# Side-chain swaps in a minibinder for a DUF7684 family protein

The target is a DUF7684 family protein from *Parvularcula marina*.

Target sequence: MDQLEYFHLPPGGTPPELSCQQPFAAVVVIKADISAEWRRSVSRWLVQSGCLYMMAWGTESSAWDDSVDHANLEAFDYDEIPDEHLVMTTWHDNEPLEDVLWFATNSLEHPVRKIARLILIDISTQERRIEIMNSIARSAD

Starting binder: NKLEIAKEEFWHLFRLVKKIKFIREEIEDEDEEEEDEEEEEELEEEEEEVKEELKERFYELLEFLKEEEMSEEEKENFIKTLEYLMKKAFR

The two are predicted to dock like this:
Amino acid sequence: MDQLEYFHLPPGGTPPELSCQQPFAAVVVIKADISAEWRRSVSRWLVQSGCLYMMAWGTESSAWDDSVDHANLEAFDYDEIPDEHLVMTTWHDNEPLEDVLWFATNSLEHPVRKIARLILIDISTQERRIEIMNSIARSAD
Amino acid sequence: NKLEIAKEEFWHLFRLVKKIKFIREEIEDEDEEEEDEEEEEELEEEEEEVKEELKERFYELLEFLKEEEMSEEEKENFIKTLEYLMKKAFR
């Protein structure tokens, strides 16, 4: 059973240092107004850190979907992206976070890389660890 | 193995979706700087060709999944992922 790792990222903050350089999937939860420039910087960080599947939920989730796709293409100068670096992205509106977390644990495998970690990045001004952990518990039931 | 073939076809669909996004960004850049309508028309035509290929592969995969022996949960996950991809491609 994969364990979900939680990280709080305040708007404008510095993305966390991940403990190892293994491929990961990310659920990006957005509950704040975010500048386009900072969104681009976080998206580049995700791609550069080994994200292979990003699922966006919350405020302007489709913009995060586009931003990560753009960062993935940009990393290879808009040439063909090698299979081992192709980042899947989805955006989720009109569904509860619990459904997104269920989808994240049941998502398709990457064809050439094993995704070893599932992380959740809580983009908000105030840390919501307990609220988010309750949603995780409900998705597991 | 038919399940492995289905997963590989899914990744081809995903690459087509990224290509559509790239072409859309190219069109937006041409609109901002562009006085050359012919180049923009070529990009729009390319986008439609990729969308048609995506539709064809999408329906072929759906038919393949109906015939493939896999758990209902696996089918549901494939179908849900395909729905998200089509939403991205045609929004």

All structures and binding changes here are computed, and none is confirmed by measurement.

## Glu8→Trp

Binder Glu8, in helix 1, has no lasting contact with the target. The swap yields a binder predicted to grip about as firmly as the starting design, which remains the current lead. Trp8 lies against target Pro111 and Val112, but covering this loop apparently adds little.

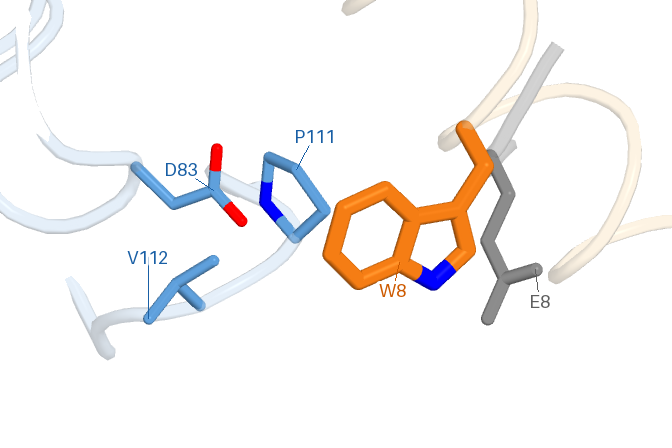
Glu8→Trp near target Asp83, Pro111 and Val112, with the old side chain gray, the new one orange and target residues blue. The close-ups each come from a single predicted structure, whose polar contacts are dashed; the text follows the consensus of the predictions, so the two can differ.

## Glu73→Gln and Lys87→Glu

In binder helix 3, Glu73 grazes target Trp102 and Asn106, while Lys87 hydrogen-bonds to the backbone of target Trp91, leans on that residue and salt-bridges Asp93. Predicted annotation: affinity-reducing. The mutant has no reliable bound structure and is dropped. Glu87 might repel Asp93, though neither swap is tested alone.

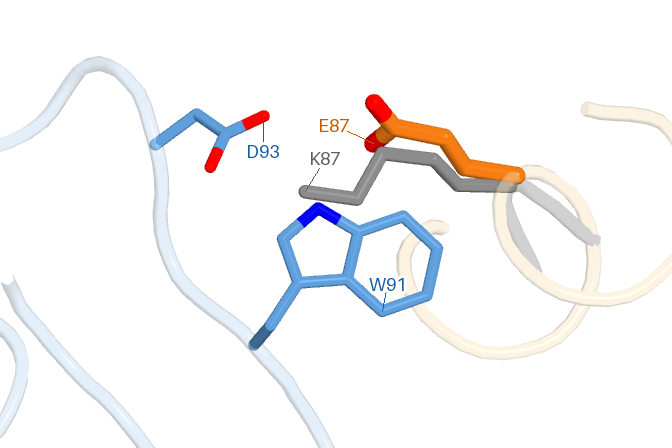
Lys87→Glu with target Trp91 and Asp93.

## Phe14→Met and Glu25→Asp

In binder helix 1, Phe14 rests on target Met88 and Glu25 on target His70. Honestly, the mutant looks like a wash in the prediction, so the current lead stays. Met14 touches Met88 and Leu86, and Asp25 hydrogen-bonds to His70. Each plausibly fills its predecessor's role.

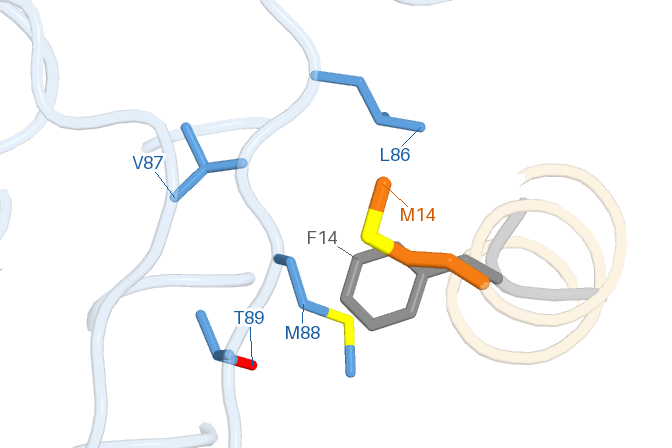
Phe14→Met with target Leu86, Val87, Met88 and Thr89.

## Arg15→Lys and Phe22→His

Binder Arg15 salt-bridges target Asp83, hydrogen-bonds to the Ile81 backbone and touches Leu86. Binder Phe22 covers target Leu73 and Tyr78. The pair yields a binder expected to grip less firmly than the current lead, and is discarded. Its placement is uncertain. Lysine may fail to reproduce arginine's branched hydrogen bonding, or histidine may be too polar for its neighbors.

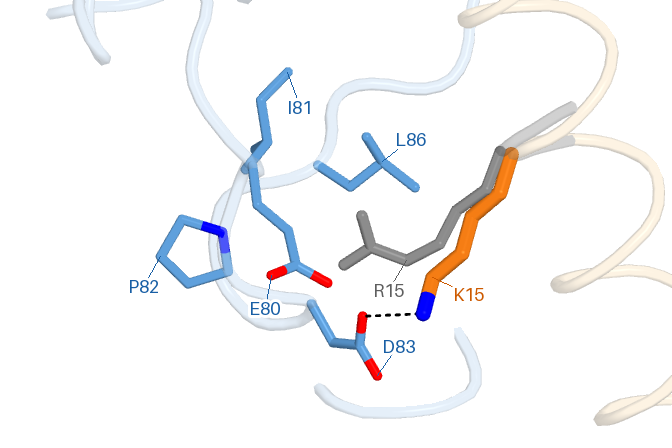
Arg15→Lys with target Glu80, Ile81, Pro82, Asp83 and Leu86.

## Lys18→Arg and Tyr84→Asp

Binder Lys18 salt-bridges target Asp69, hydrogen-bonds to Asn72 and the Val87 backbone, and lies along Ile81 and Leu86. Binder Tyr84 contacts target Thr90, His92 and Phe103, hydrogen-bonding to His92 and Glu95. Computed annotation: affinity-reducing, so neither swap stays. No trustworthy complex emerges. Arginine could crowd lysine's site, or Asp84 could repel Glu95.

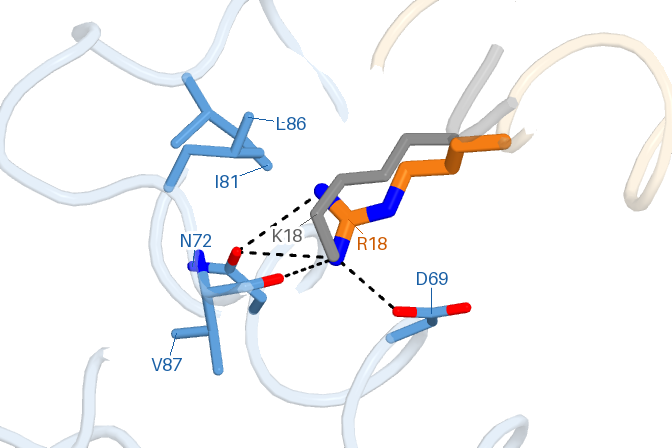
Lys18→Arg with target Asp69, Asn72, Ile81, Leu86 and Val87.

## Lys7→Asn and Tyr84→Lys

Binder Lys7 salt-bridges target Glu109, and binder Tyr84 spans target Thr90, His92, Glu95 and Phe103. Honestly, this mutant looks like a predicted improvement, and it becomes the current lead. Asn7 only brushes Leu108 and Glu109. Lys84 gives up Phe103, keeps Thr90 and His92, and forms a salt bridge with Glu95. That charge pairing is an appealing explanation, but the swaps share the credit.

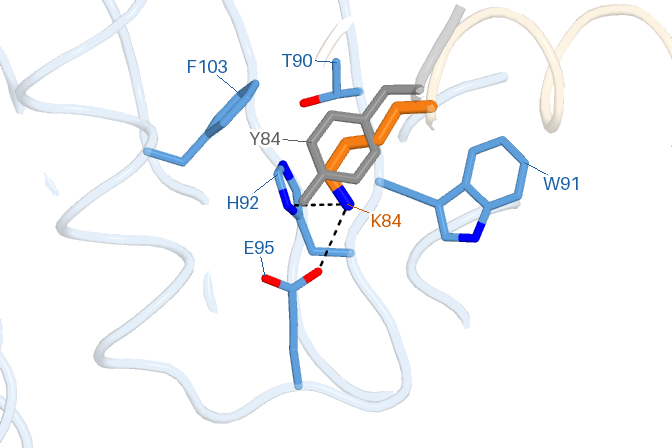
Tyr84→Lys with target Thr90, Trp91, His92, Glu95 and Phe103.

## Lys18→Tyr

Binder Lys18 sits among target Asp69, Asn72, Ile81, Leu86 and Val87. The swap yields a binder predicted to grip far less firmly than the current lead, and is rejected. The model cannot place it reliably. Together with the arginine mutant, this suggests a snug site suited to a slender chain with a positive tip.

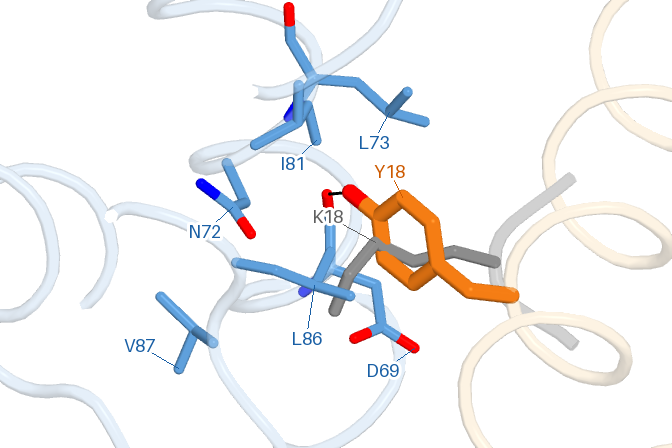
Lys18→Tyr with target Asp69, Asn72, Leu73, Ile81, Leu86 and Val87.

## Lys21→Ile

Binder Lys21 salt-bridges Asp65, Asp66 and Asp69 on a target helix. Predicted annotation: affinity-reducing, so lysine stays. Ile21 touches Asp69 and Leu73, but nonpolar contact probably cannot replace charge pairing with this acidic cluster.

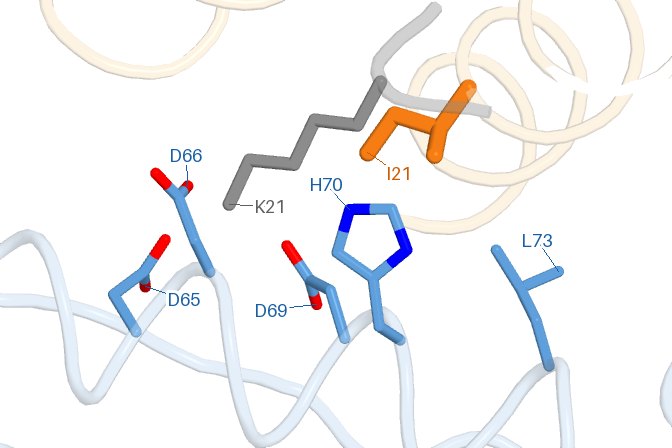
Lys21→Ile with target Asp65, Asp66, Asp69, His70 and Leu73.

## Lys88→Ile

From helix 3, binder Lys88 salt-bridges target Asp65 and Asp69, hydrogen-bonds to Thr89 and touches Trp91. Honestly, the modelled mutant looks like a large step backward, and is set aside. No dependable binding arrangement appears, likely because isoleucine's side chain offers neither charge nor hydrogen bonds.

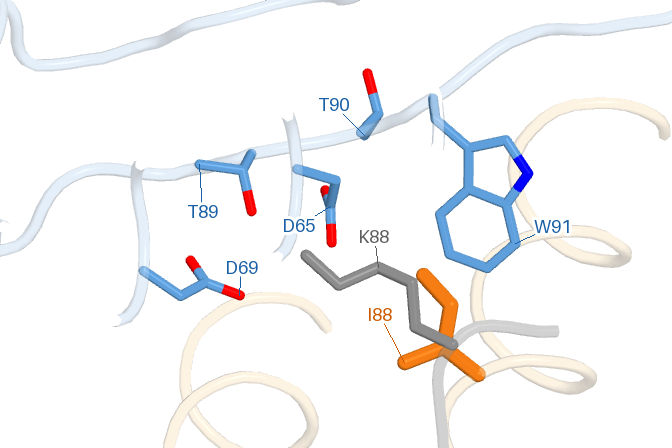
Lys88→Ile with target Asp65, Asp69, Thr89, Thr90 and Trp91.

## Trp11→Met

Binder Trp11, in helix 1, presses against target Asp83, Leu86, Met88, His110 and Pro111. The swap yields a binder predicted to grip far more firmly, making it the current lead. Met11 keeps Asp83, Leu86 and Pro111, and binder Lys18 regains its hydrogen bond to target Asn72. A slimmer, flexible side chain may let the helix settle better despite touching less.

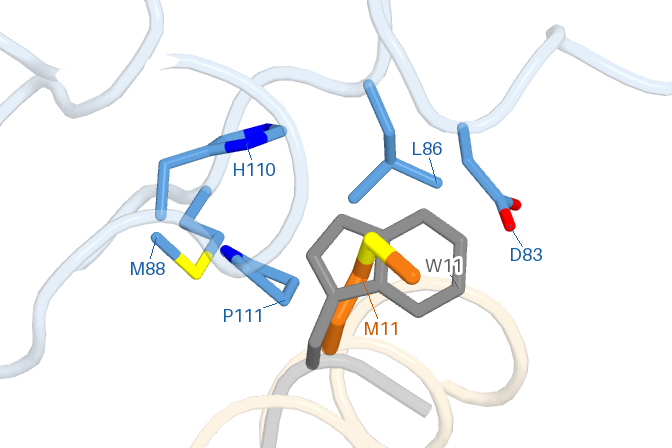
Trp11→Met with target Asp83, Leu86, Met88, His110 and Pro111.

## Arg15→Val and Lys21→Tyr

Binder Arg15 engages target Ile81, Asp83 and Leu86, while binder Lys21 pairs with the acidic cluster. Computed annotation: strongly affinity-reducing, and both swaps are dropped. Val15 retains only Leu86. Tyr21 hydrogen-bonds to Asp66 and contacts Asp69 and His70. Both positions lose their salt bridges, which likely explains the decline.

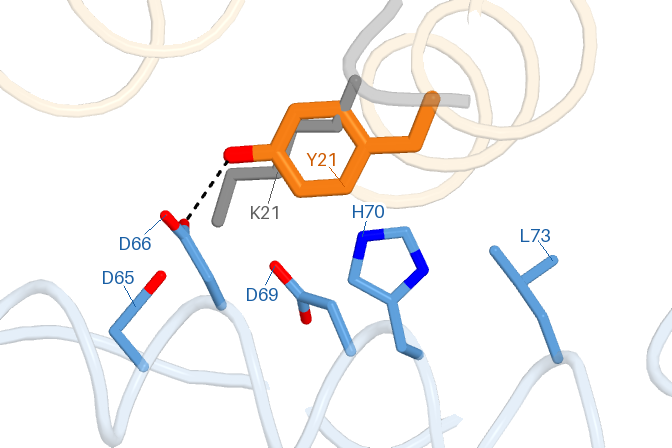
Lys21→Tyr with target Asp65, Asp66, Asp69, His70 and Leu73.

## Lys21→Arg and Asn77→Asp

Binder Lys21 bridges target Asp65, Asp66 and Asp69. Binder Asn77, in helix 3, hydrogen-bonds to the backbone of target Phe103 and Asn106 and touches Ser107. Honestly, the prediction looks like a big step backward, and the current lead stands.

Arg21 pairs only with Asp66. Asp77 loses hold of the target, and nearby binder residues lose Trp102 and Phe103. Aspartate cannot donate side-chain hydrogen bonds to backbone carbonyls, though either swap could be responsible.

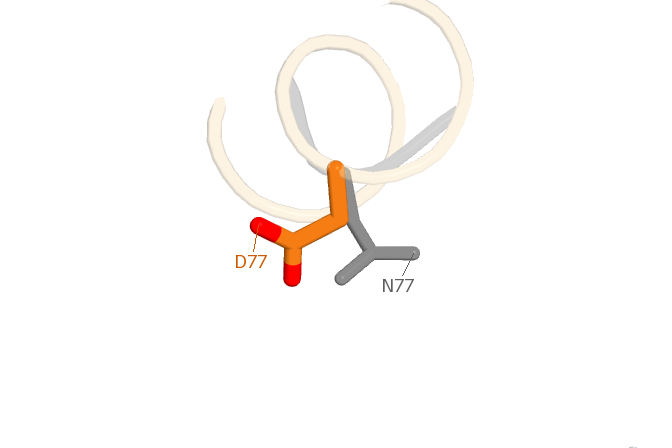
Asn77→Asp, with the old binder superimposed on the new pose and no target residue near enough to draw.

## Glu25→Leu and Lys55→Glu

Binder Glu25 now only skims target His70, and Lys55, in binder helix 2, has no lasting target contact. The pair yields a binder expected to grip more firmly, which becomes the current lead. Leu25 settles against His70, while Glu55 stays off the interface. Covering the histidine ring and removing a negative charge near target acids may help, but a contribution from Glu55 cannot be excluded.

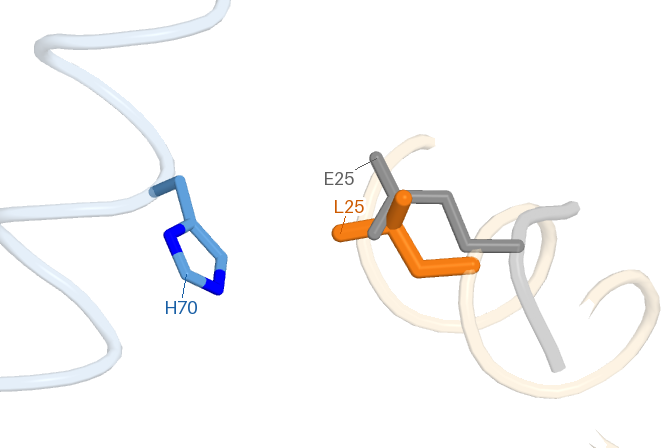
Glu25→Leu with target His70.

## Lys21→Leu and Phe78→Thr

Binder Lys21 pairs with the acidic cluster, and binder Phe78 rests on target Leu108. Predicted annotation: strongly affinity-reducing, so neither is kept. Leu21 touches Asp69 and His70 without salt bridges. Thr78 no longer reaches Leu108, and binder Phe10 loses it too. Lost charge pairing and lost hydrophobic cover may both matter.

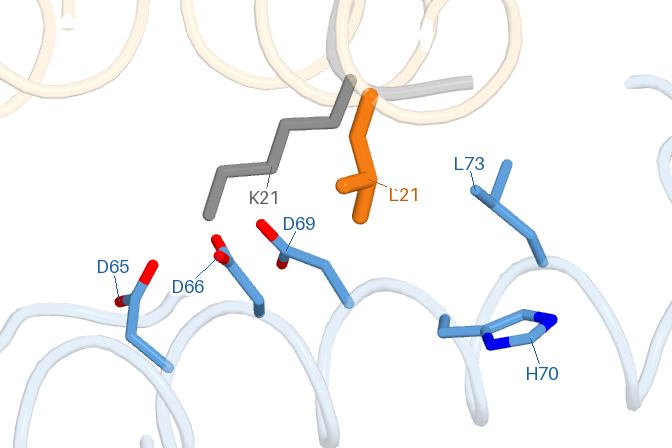
Lys21→Leu with target Asp65, Asp66, Asp69, His70 and Leu73.

## Lys87→Tyr

Binder Lys87 lies along target Trp91 and salt-bridges Asp93. Honestly, the computed result looks like a major step backward, so lysine stays. Tyr87 keeps Trp91 but loses Asp93, and contacts shift as far away as binder Phe10, which leaves target Leu108. Beyond the lost charge, the bulky ring may disturb how the binder sits.

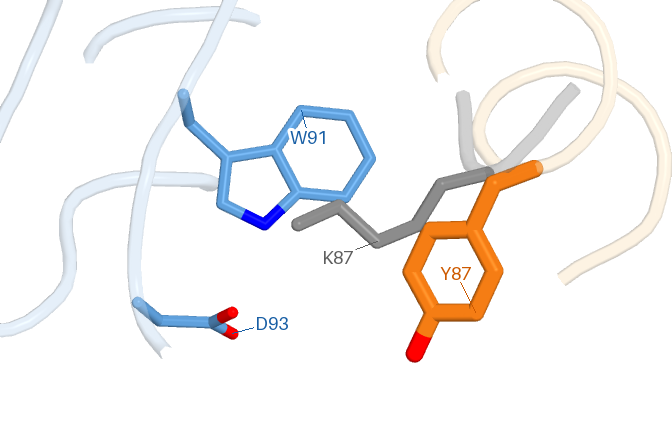
Lys87→Tyr with target Trp91 and Asp93.

## Asn77→Val and Lys87→Gln

Binder Asn77 hydrogen-bonds to the backbone of target Phe103, Asn106 and Leu108, and binder Lys87 engages target Trp91 and Asp93. The pair yields a binder predicted to grip about as firmly as the current lead, which is retained.

Val77 makes nonpolar contact with Trp102, Asn106 and Ser107, and Gln87 keeps only Trp91. Binder Lys80 gains a salt bridge to target Glu95, perhaps compensating. Neither Asn77's hydrogen bonds nor the Asp93 salt bridge appears indispensable.

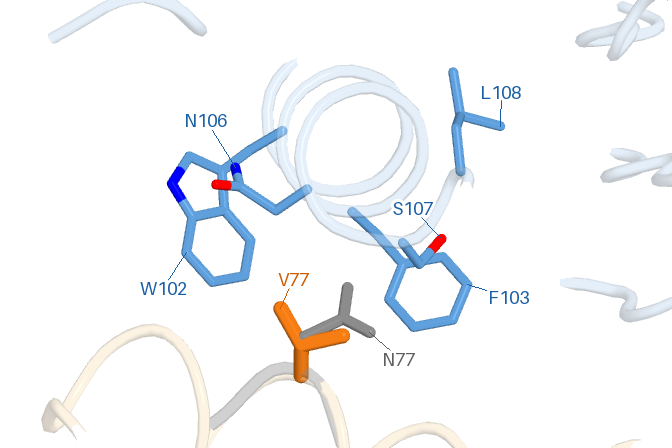
Asn77→Val with target Trp102, Phe103, Asn106, Ser107 and Leu108.

## Met11→Phe and Lys87→Gln

Binder Met11 nestles against target Asp83, Leu86 and Pro111, while binder Lys87 meets target Trp91 and Asp93. Modelled annotation: affinity-reducing, and the mutant is dropped. Phe11 also reaches His110, as tryptophan did, and Gln87 again loses Asp93. Since Gln87 was tolerated alongside Val77, suspicion falls on the ring at position 11, though this pair cannot establish it.

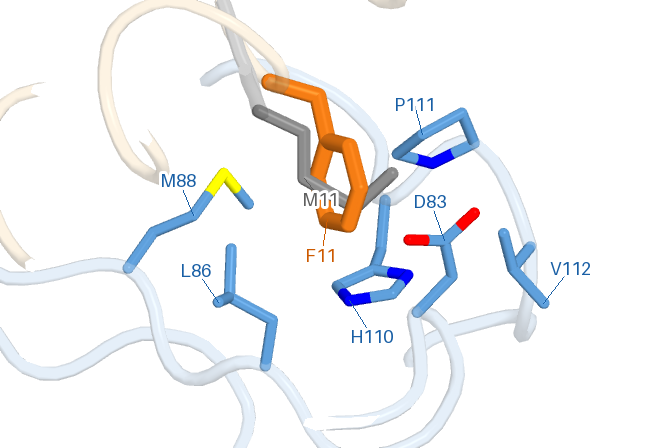
Met11→Phe with target Asp83, Leu86, Met88, His110, Pro111 and Val112.

## Asn7→His and Phe14→Asn

Binder Asn7 hydrogen-bonds to the backbone of target Glu109, and binder Phe14 covers target Met88, Thr89 and Thr90. Honestly, this looks like a large predicted step backward, and the current lead holds. His7 shifts to Pro111, and Asn14 touches only Met88. A small polar residue probably covers this strand poorly, although the lost Glu109 bond may also count.

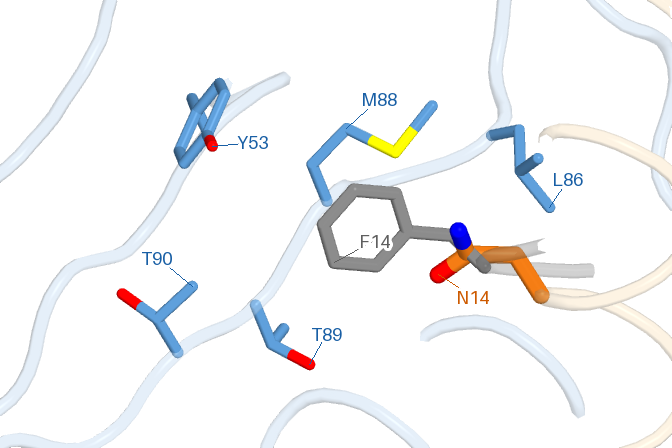
Phe14→Asn with target Tyr53, Leu86, Met88, Thr89 and Thr90.

## The best design

The best design carries Lys7→Asn, Trp11→Met, Glu25→Leu, Lys55→Glu and Tyr84→Lys. It is predicted to bind far better than the start, with a confidently modelled interface.

Final binder: NKLEIANEEFMHLFRLVKKIKFIRLEIEDEDEEEEDEEEEEELEEEEEEVKEELEERFYELLEFLKEEEMSEEEKENFIKTLEKLMKKAFR

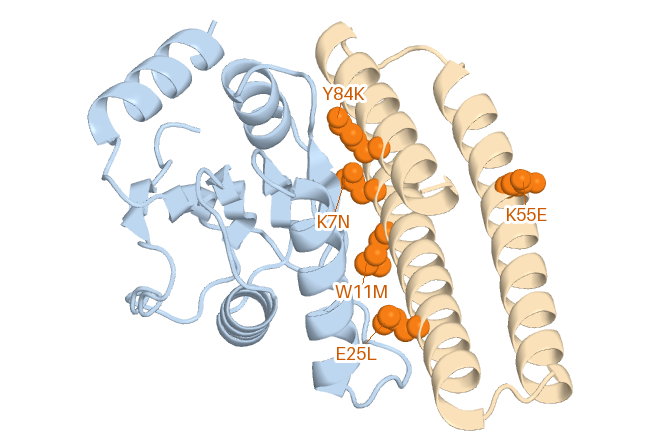
The final complex, with the target pale blue, the binder pale orange and side chains that differ from the start as orange spheres.

## What this target wants from a binder

The predictions favor positive charges on binder helices 1 and 3 facing the target's acids. Lysines at binder positions 18, 21 and 88 serve the Asp65, Asp66 and Asp69 cluster, and each has a single-swap test supporting it. Binder Arg15 at target Asp83 and Lys84 at target Glu95 fit the same theme, on evidence from paired swaps. Binder Lys87 suits target Asp93, though glutamine can be tolerated.

Elsewhere, the predictions favor well-fitted nonpolar side chains, most clearly methionine at binder position 11 against target Leu86 and Pro111. Paired swaps support phenylalanine or methionine at 14 over target Met88, leucine at 25 against His70, and retaining phenylalanine at 22 and 78 for Tyr78 and Leu108. Position 77 appears to accept asparagine or valine beside target Asn106.

They disfavor uncharged replacements at binder positions 18, 21 and 88, tyrosine at 87 and aromatic bulk at 11. More tentatively, they argue against arginine at 18 or 21, a small polar residue at 14, and acids at 77, 84 or 87.